# Changing a nanobody's loops at the surface of a phage protein

The target is a phage protein from bacteria, possibly a single domain of it: MSVESNTMIEELGDKGHWLRKFRKAKNLNTLQLMVSNAIDKYHKTPAIAAAIYLAECQREREMEQGRYLDR

The starting binder is a nanobody (VHH): QVQLVETGGGLVQPGGSLRLSCTASGFTSSGRYMHWVRQAPGKGLEWLSGIHISTLYTFYADSVKGRFTISRDNAKNTLYLQMNSLQPDDTAVYFCAKGIAATLISAMDYWGQGTQVTVSS

Co-folded model of the target and the binder:
């Protein structure tokens, strides 16, 4: 997967992209580490940061409820 | 080793405003989230708002969006909650908390003692 293009910026601004990655986390500590690493790289790009945080919020609810959620 | 102290609670008339403060001591401000959570009389905990300590990205429960504003002063290691348009059902003990999750109360490891807010004529 290329990380060097404007198409990459559009992909990284998608909540679904991050949610698919965060669904690999088995616990909150792993999730937090994945989020922190992503934010360290992209926090200066508002659209990407928003997508990361929205995905984190959804994944946290999924972990609490023990199932994947639509939203 | 970590202490959170809330101040700024009190009695206010409906429609009024209050600003809560939470001063943190005994820890660094790197990483993680800080939060405001309230508990109305005889009720459970209700998460209201959170902020990422480093990026200052903010989160709000729908129940308070537009009326409450979370902010942080990094120099003073102090978290704020500006509460406007207060109504009687905002009456509660308001807690400052810190944890690893953006919105989950169950993941909040450090809590203040709480400050009482009463909205009544």
């Amino acid at each position: 997967m290329s990380v060097e293009s404007n198409t990459m910026i559009e992909e990284l601004g998608d909540k679904g992209h991050w949610l698919r990655k965060f669904r690999k986390a088995k616990n909150l500590n792993t999730l937090q580490l994945m989020v922190s690493n992503a934010i360290d790289k992209y926090h200066k790009t508002p659209a990407i940061a928003a997508a990361i945080y929205l995905a984190e919020c959804q994944r946290e609810r999924e972990m609490e409820q023990g199932r994947y959620l639509d939203r | 080793q970590v202490q959170l102290v809330e101040t700024g609670g009190g009695l206010v008339q409906p429609g009024g405003s209050l600003r809560l403060s939470c001063t943190a001591s005994g820890f660094t401000s790197s990483g993680r989230y800080m939060h405001w959570v309230r508990q109305a009389p005889g009720k459970g905990l209700e998460w209201l708002s959170g902020i990422h300590i480093s990026t200052l990205y903010t989160f709000y429960a729908d129940s308070v969006k537009g009326r409450f504003t979370i902010s942080r002063d990094n120099a003073k290691n102090t978290l704020y909650l500006q509460m406007n348009s207060l109504q009687p059902d905002d009456t509660a003990v308001y807690f400052c908390a810190k944890g690893i999750a953006a919105t989950l109360i169950s993941a909040m490891d450090y809590w203040g003692q709480g400050t009482q807010v009463t909205v009544s004529s």

Residues are numbered sequentially along each chain, not by an antibody scheme. Every structure and binding outcome here is computed, and none has been measured.

The site is largely helical, and all three of the nanobody's binding loops reach it. In CDR1, Arg32 rests against target Gln32, while Tyr33 touches target Tyr53 and hydrogen-bonds to target Glu56. In CDR2, His52, Thr55, Tyr57 and Phe59 gather around target Tyr53. In CDR3, Ile100 lies against target Leu28 and Asn29, and the stretch from Ala101 to Leu104 meets target Glu60.

Each design is compared with the parent sequence, meaning the best one so far, and a change is carried forward only if it improves predicted binding.

## Design 1: L104N

The L104N mutant is predicted to be strongly affinity-reducing. In the parent sequence, Leu104 of CDR3 lies against target Leu28 and Glu60, but with asparagine the nanobody cannot be placed reliably. Asparagine is similar in size to leucine but polar, so the likely cost is nonpolar packing.

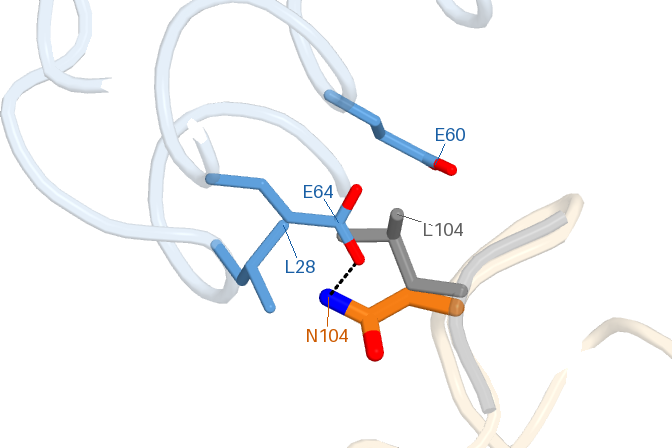
L104N near target Leu28, Glu60 and Glu64, with the old side chain in gray, the new one in orange and target residues in blue. Here and below, any dashes link polar atoms that lie close in one sampled model; only those that persist from model to model count as bonds in the text.

## Design 2: A101N

What A101N produces is weaker predicted binding. Binder Ala101 touches target Glu60, and asparagine does too, so the contacts do not explain the loss. One possibility is that a larger, polar group fits poorly where CDR3 runs close to the helix.

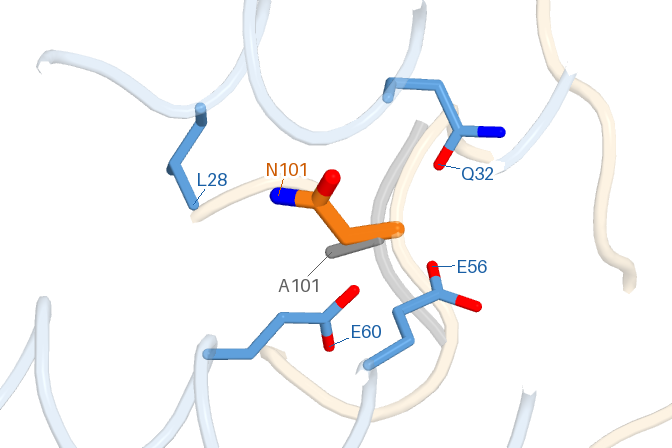
A101N with target Leu28, Gln32, Glu56 and Glu60.

## Design 3: A101R

For binding to the target, A101R is predicted to be very harmful. Alanine's contact with target Glu60 gives way to a complex with no dependable arrangement. Arginine can pair with glutamate, but only if its long side chain has room, which this position may lack.

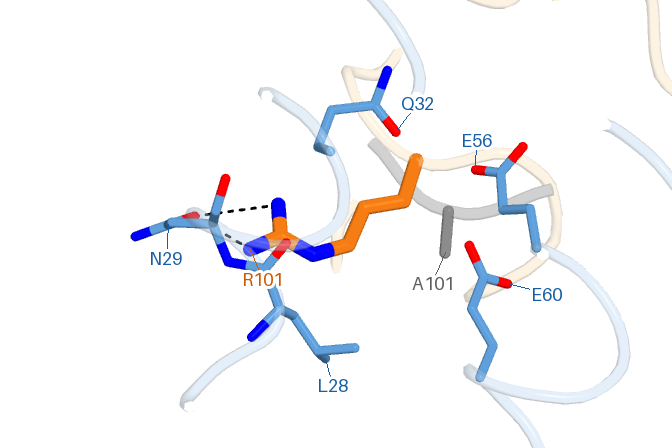
A101R with target Leu28, Asn29, Gln32, Glu56 and Glu60.

## Design 4: A101S

With A101S, the nanobody is expected to grip the target less well. Serine turns alanine's packing against target Glu60 into a hydrogen bond, and binder Thr103 gains contact with target Cys57. A new hydrogen bond need not be a net gain: both partners must give up bonds to water, a cost that may go unrepaid here.

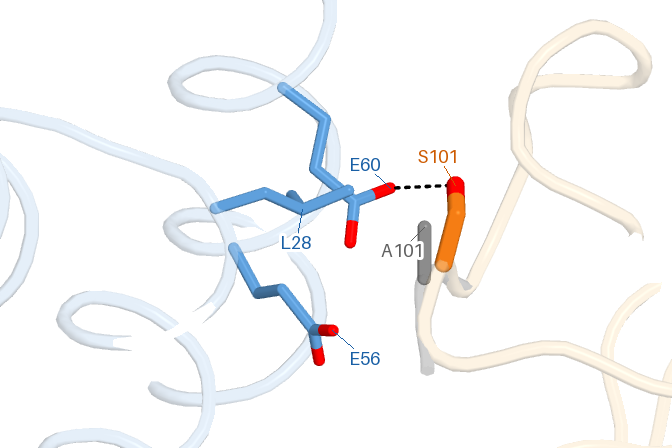
A101S beside target Leu28, Glu56 and Glu60.

## Design 5: A101K

The prediction classes A101K as strongly affinity-reducing. Where alanine sits against target Glu60, lysine leaves the binding arrangement uncertain. As with arginine, bulk seems to outweigh any attraction to the nearby acid.

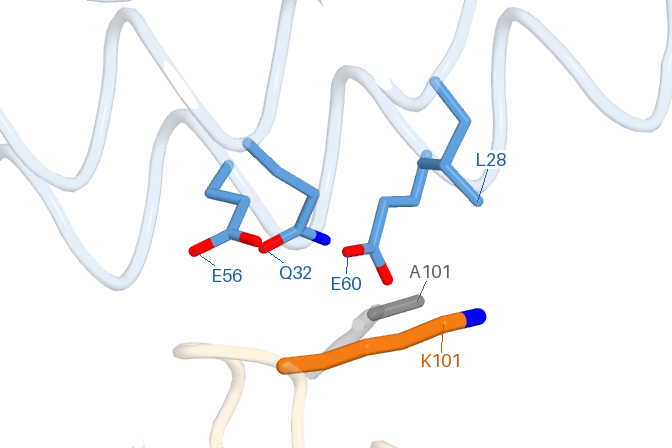
A101K with target Leu28, Gln32, Glu56 and Glu60.

## Design 6: Y57R

Y57R produces much weaker modelled binding. Tyr57 of CDR2 covers target Ala50 and Tyr53, whereas the arginine variant finds no convincing placement. A flat aromatic ring probably suits this uncharged patch better than a flexible, charged chain.

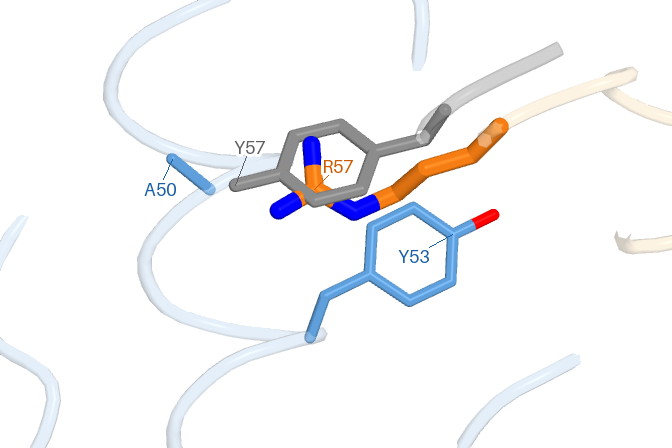
Y57R beside target Ala50 and Tyr53.

## Design 7: R32P

For predicted binding, R32P is beneficial. Proline keeps the contact that arginine makes from CDR1 to target Gln32, while binder Leu104 loses touch with target Leu28. These contacts do not account for the gain, but proline restricts the backbone and may hold the loop in a useful shape. R32P joins the parent sequence.

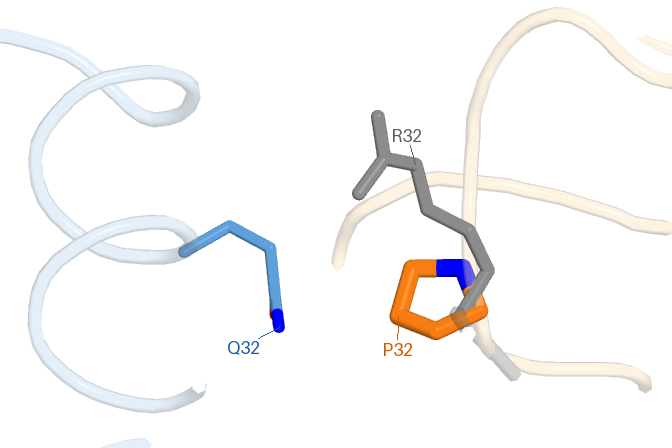
R32P next to target Gln32.

## Design 8: L104Q

With L104Q, the modelled grip on the target loosens. In the new parent sequence, binder Leu104 lies against target Glu60 and Glu64, and glutamine keeps only the Glu60 contact. Together with L104N, this suggests a preference for a nonpolar side chain, which can rest on the carbon stems of glutamates despite their charged tips.

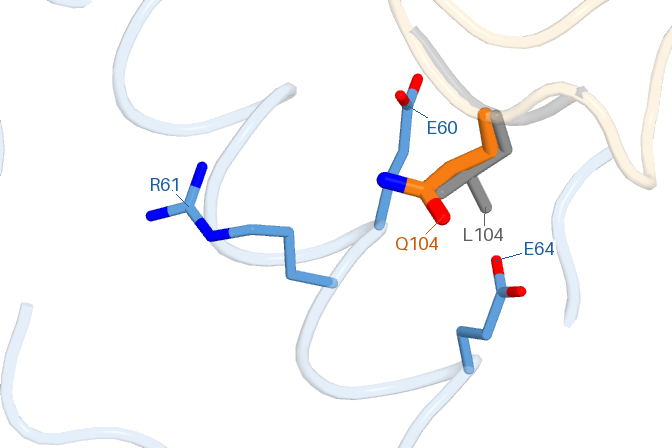
L104Q with target Glu60, Arg61 and Glu64.

## Design 9: T55N

The T55N mutant is computed to be affinity-reducing. Both threonine and asparagine at this CDR2 position hydrogen-bond to target Tyr53, so the contacts leave the difference unexplained. Threonine's compact, branched shape may present its bonding group more steadily.

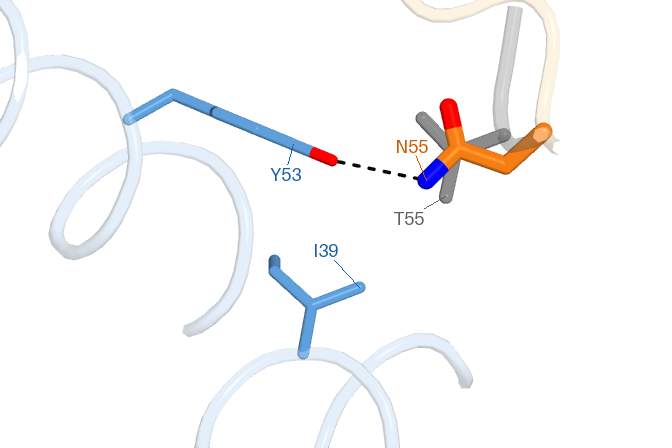
T55N near target Ile39 and Tyr53.

## Design 10: A102R

What A102R produces is far weaker predicted binding. Binder Ala102 hydrogen-bonds to target Glu60 through its backbone, and with arginine no trustworthy complex emerges. A backbone bond requires the loop itself to come close, and a long side chain plausibly blocks that approach.

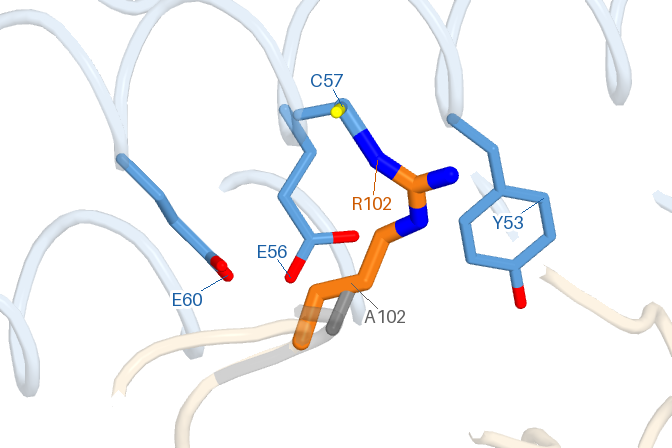
A102R with target Tyr53, Glu56, Cys57 and Glu60.

## Design 11: A101S

Made alongside Pro32, A101S is again harmful to predicted binding. Serine hydrogen-bonds to target Glu60 in place of alanine's packing, and binder Thr103 gains a bond to that glutamate and contact with target Cys57. However, binder Ser106 loses the hydrogen bond it makes to target Glu64 in the parent sequence. Even a small addition appears able to shift contacts along the loop.

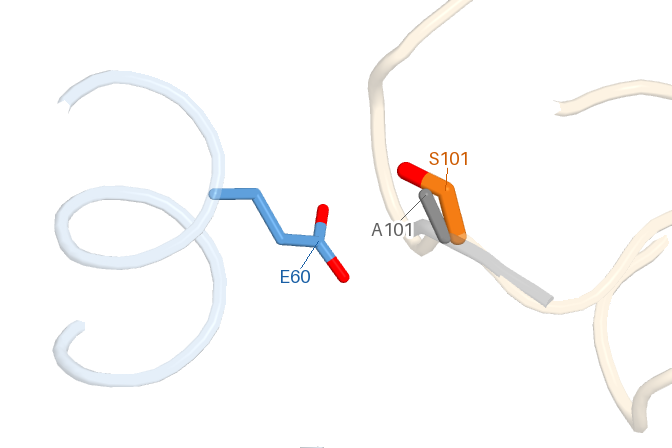
A101S next to target Glu60.

## Design 12: I100K

With I100K, the nanobody is predicted to hold the target less tightly. Binder Ile100 nestles against target Leu28, Asn29 and Gln32. Lysine gives up Leu28, hydrogen-bonds to Asn29, and stays against Gln32, adding a backbone bond there.

Elsewhere, binder Ala101 trades target Glu60 for Leu28, binder Pro32 leaves target Gln32, and binder Ser106 loses its bond to target Glu64. The new polar contacts apparently do not make up for isoleucine's hydrophobic fit and the contacts lost around it.

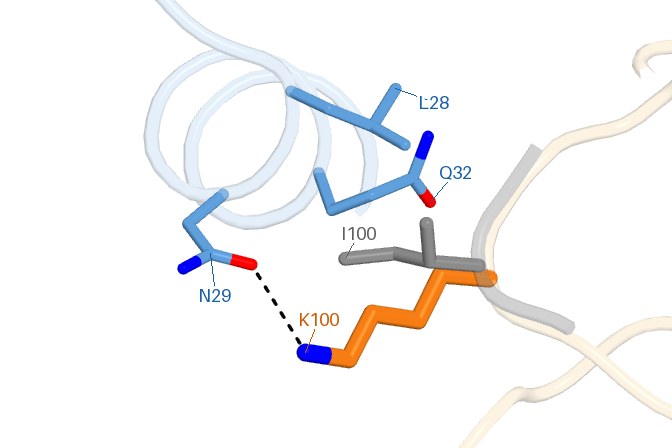
I100K with target Leu28, Asn29 and Gln32.

## Design 13: H52R

The prediction classes H52R as affinity-enhancing. His52 of CDR2 contacts only target Tyr53. Arginine keeps that contact and adds hydrogen bonds to target Gln32 and Ser36, while binder Ile100 gains a backbone bond to the same glutamine.

In exchange, binder Tyr33 parts from target Tyr53, and binder Tyr57 from target Ala50. Arginine's reach probably makes the trade worthwhile, since its stem can lie along a ring while its tip donates hydrogen bonds farther away. The parent sequence is now R32P+H52R.

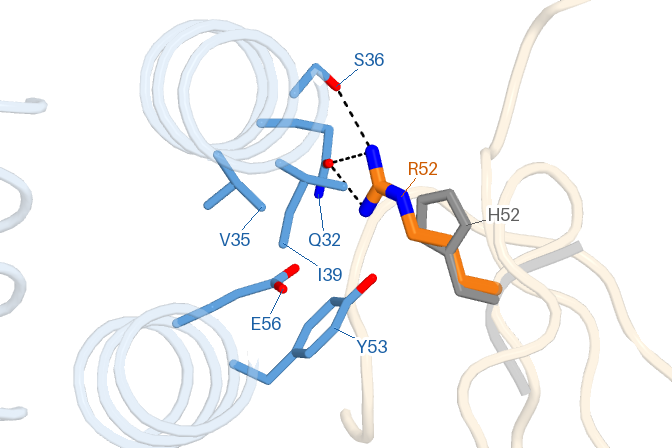
H52R among target Gln32, Val35, Ser36, Ile39, Tyr53 and Glu56.

## Design 14: Y33N

Y33N produces much weaker computed binding. Tyr33 of CDR1 both touches and hydrogen-bonds to target Glu56, whereas the shorter asparagine makes no lasting contact with the target.

CDR2 shifts as well: its Arg52 and Thr55 leave target Tyr53 for Ile39, its Tyr57 picks up target Ala49, and its Phe59 loses target Cys57. Binder Tyr33 therefore seems to help position the neighbouring loop on the target.

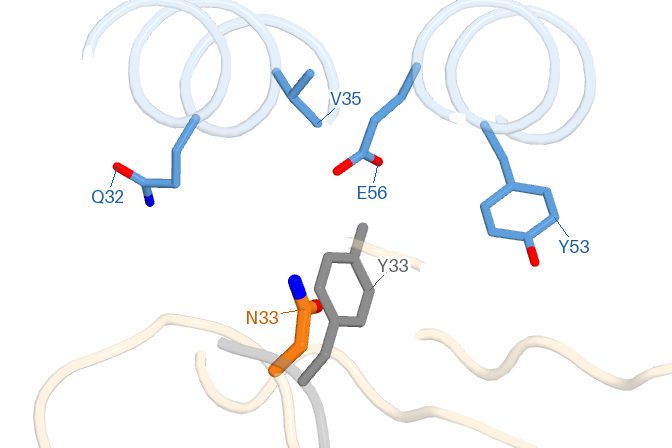
Y33N with target Gln32, Val35, Tyr53 and Glu56.

## Design 15: P32R

For binding to the target, the reversion P32R is predicted to be harmful. Proline rests against target Gln32, while the restored arginine finds no stable partner there. Proline is thus favored with either histidine or arginine at binder position 52.

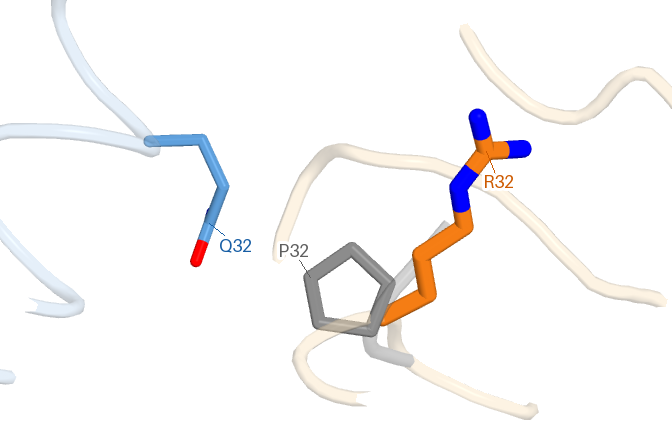
P32R beside target Gln32.

## Design 16: A101N

With A101N added to R32P+H52R, the expected grip is far worse. Asparagine again retains alanine's contact with target Glu60, so the contacts offer no explanation. The penalty is larger than in the starting nanobody, perhaps because this interface has less freedom to adjust.

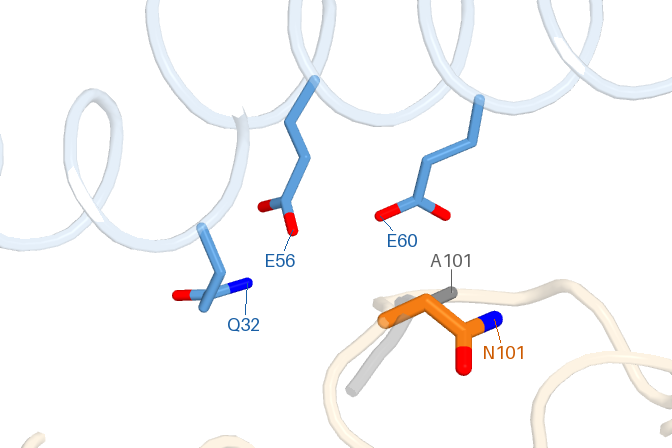
A101N near target Gln32, Glu56 and Glu60.

## The resulting sequence

The best design is R32P+H52R, with a confidently modelled interface and far better predicted binding than the starting nanobody: QVQLVETGGGLVQPGGSLRLSCTASGFTSSGPYMHWVRQAPGKGLEWLSGIRISTLYTFYADSVKGRFTISRDNAKNTLYLQMNSLQPDDTAVYFCAKGIAATLISAMDYWGQGTQVTVSS

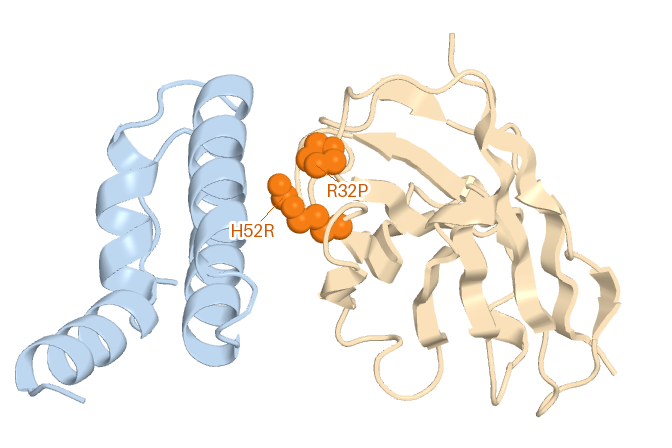
The whole final complex, with the target in pale blue, the binder in pale orange and the side chains changed by R32P+H52R as orange spheres.

## What this target wants from a binder

Around target Tyr53, the predictions favor aromatic packing supported by hydrogen bonds. Binder Tyr57 and Phe59 supply the rings, although Phe59 is never varied, and binder Thr55 bonds to the target tyrosine while touching target His43. Arginine suits binder position 52, where it can also reach target Gln32 and Ser36. In CDR1, the preference is for proline at 32 and for tyrosine at 33, which bonds to target Glu56.

In CDR3, the predictions favor nonpolar side chains: isoleucine at 100 against target Leu28, Asn29 and Gln32, small alanines at 101 and 102 close to target Glu60, and leucine at 104 against target Glu60 and Glu64.

They disfavor replacing the binder's contacting tyrosines, making positions 100 or 104 polar, and putting larger polar or charged residues at 101 or 102. Nearby glutamates are not reason enough to add positive charge, and a new hydrogen bond is not always a gain. On this surface, a polar side chain appears to help only where it has both the room and the reach to meet its partners.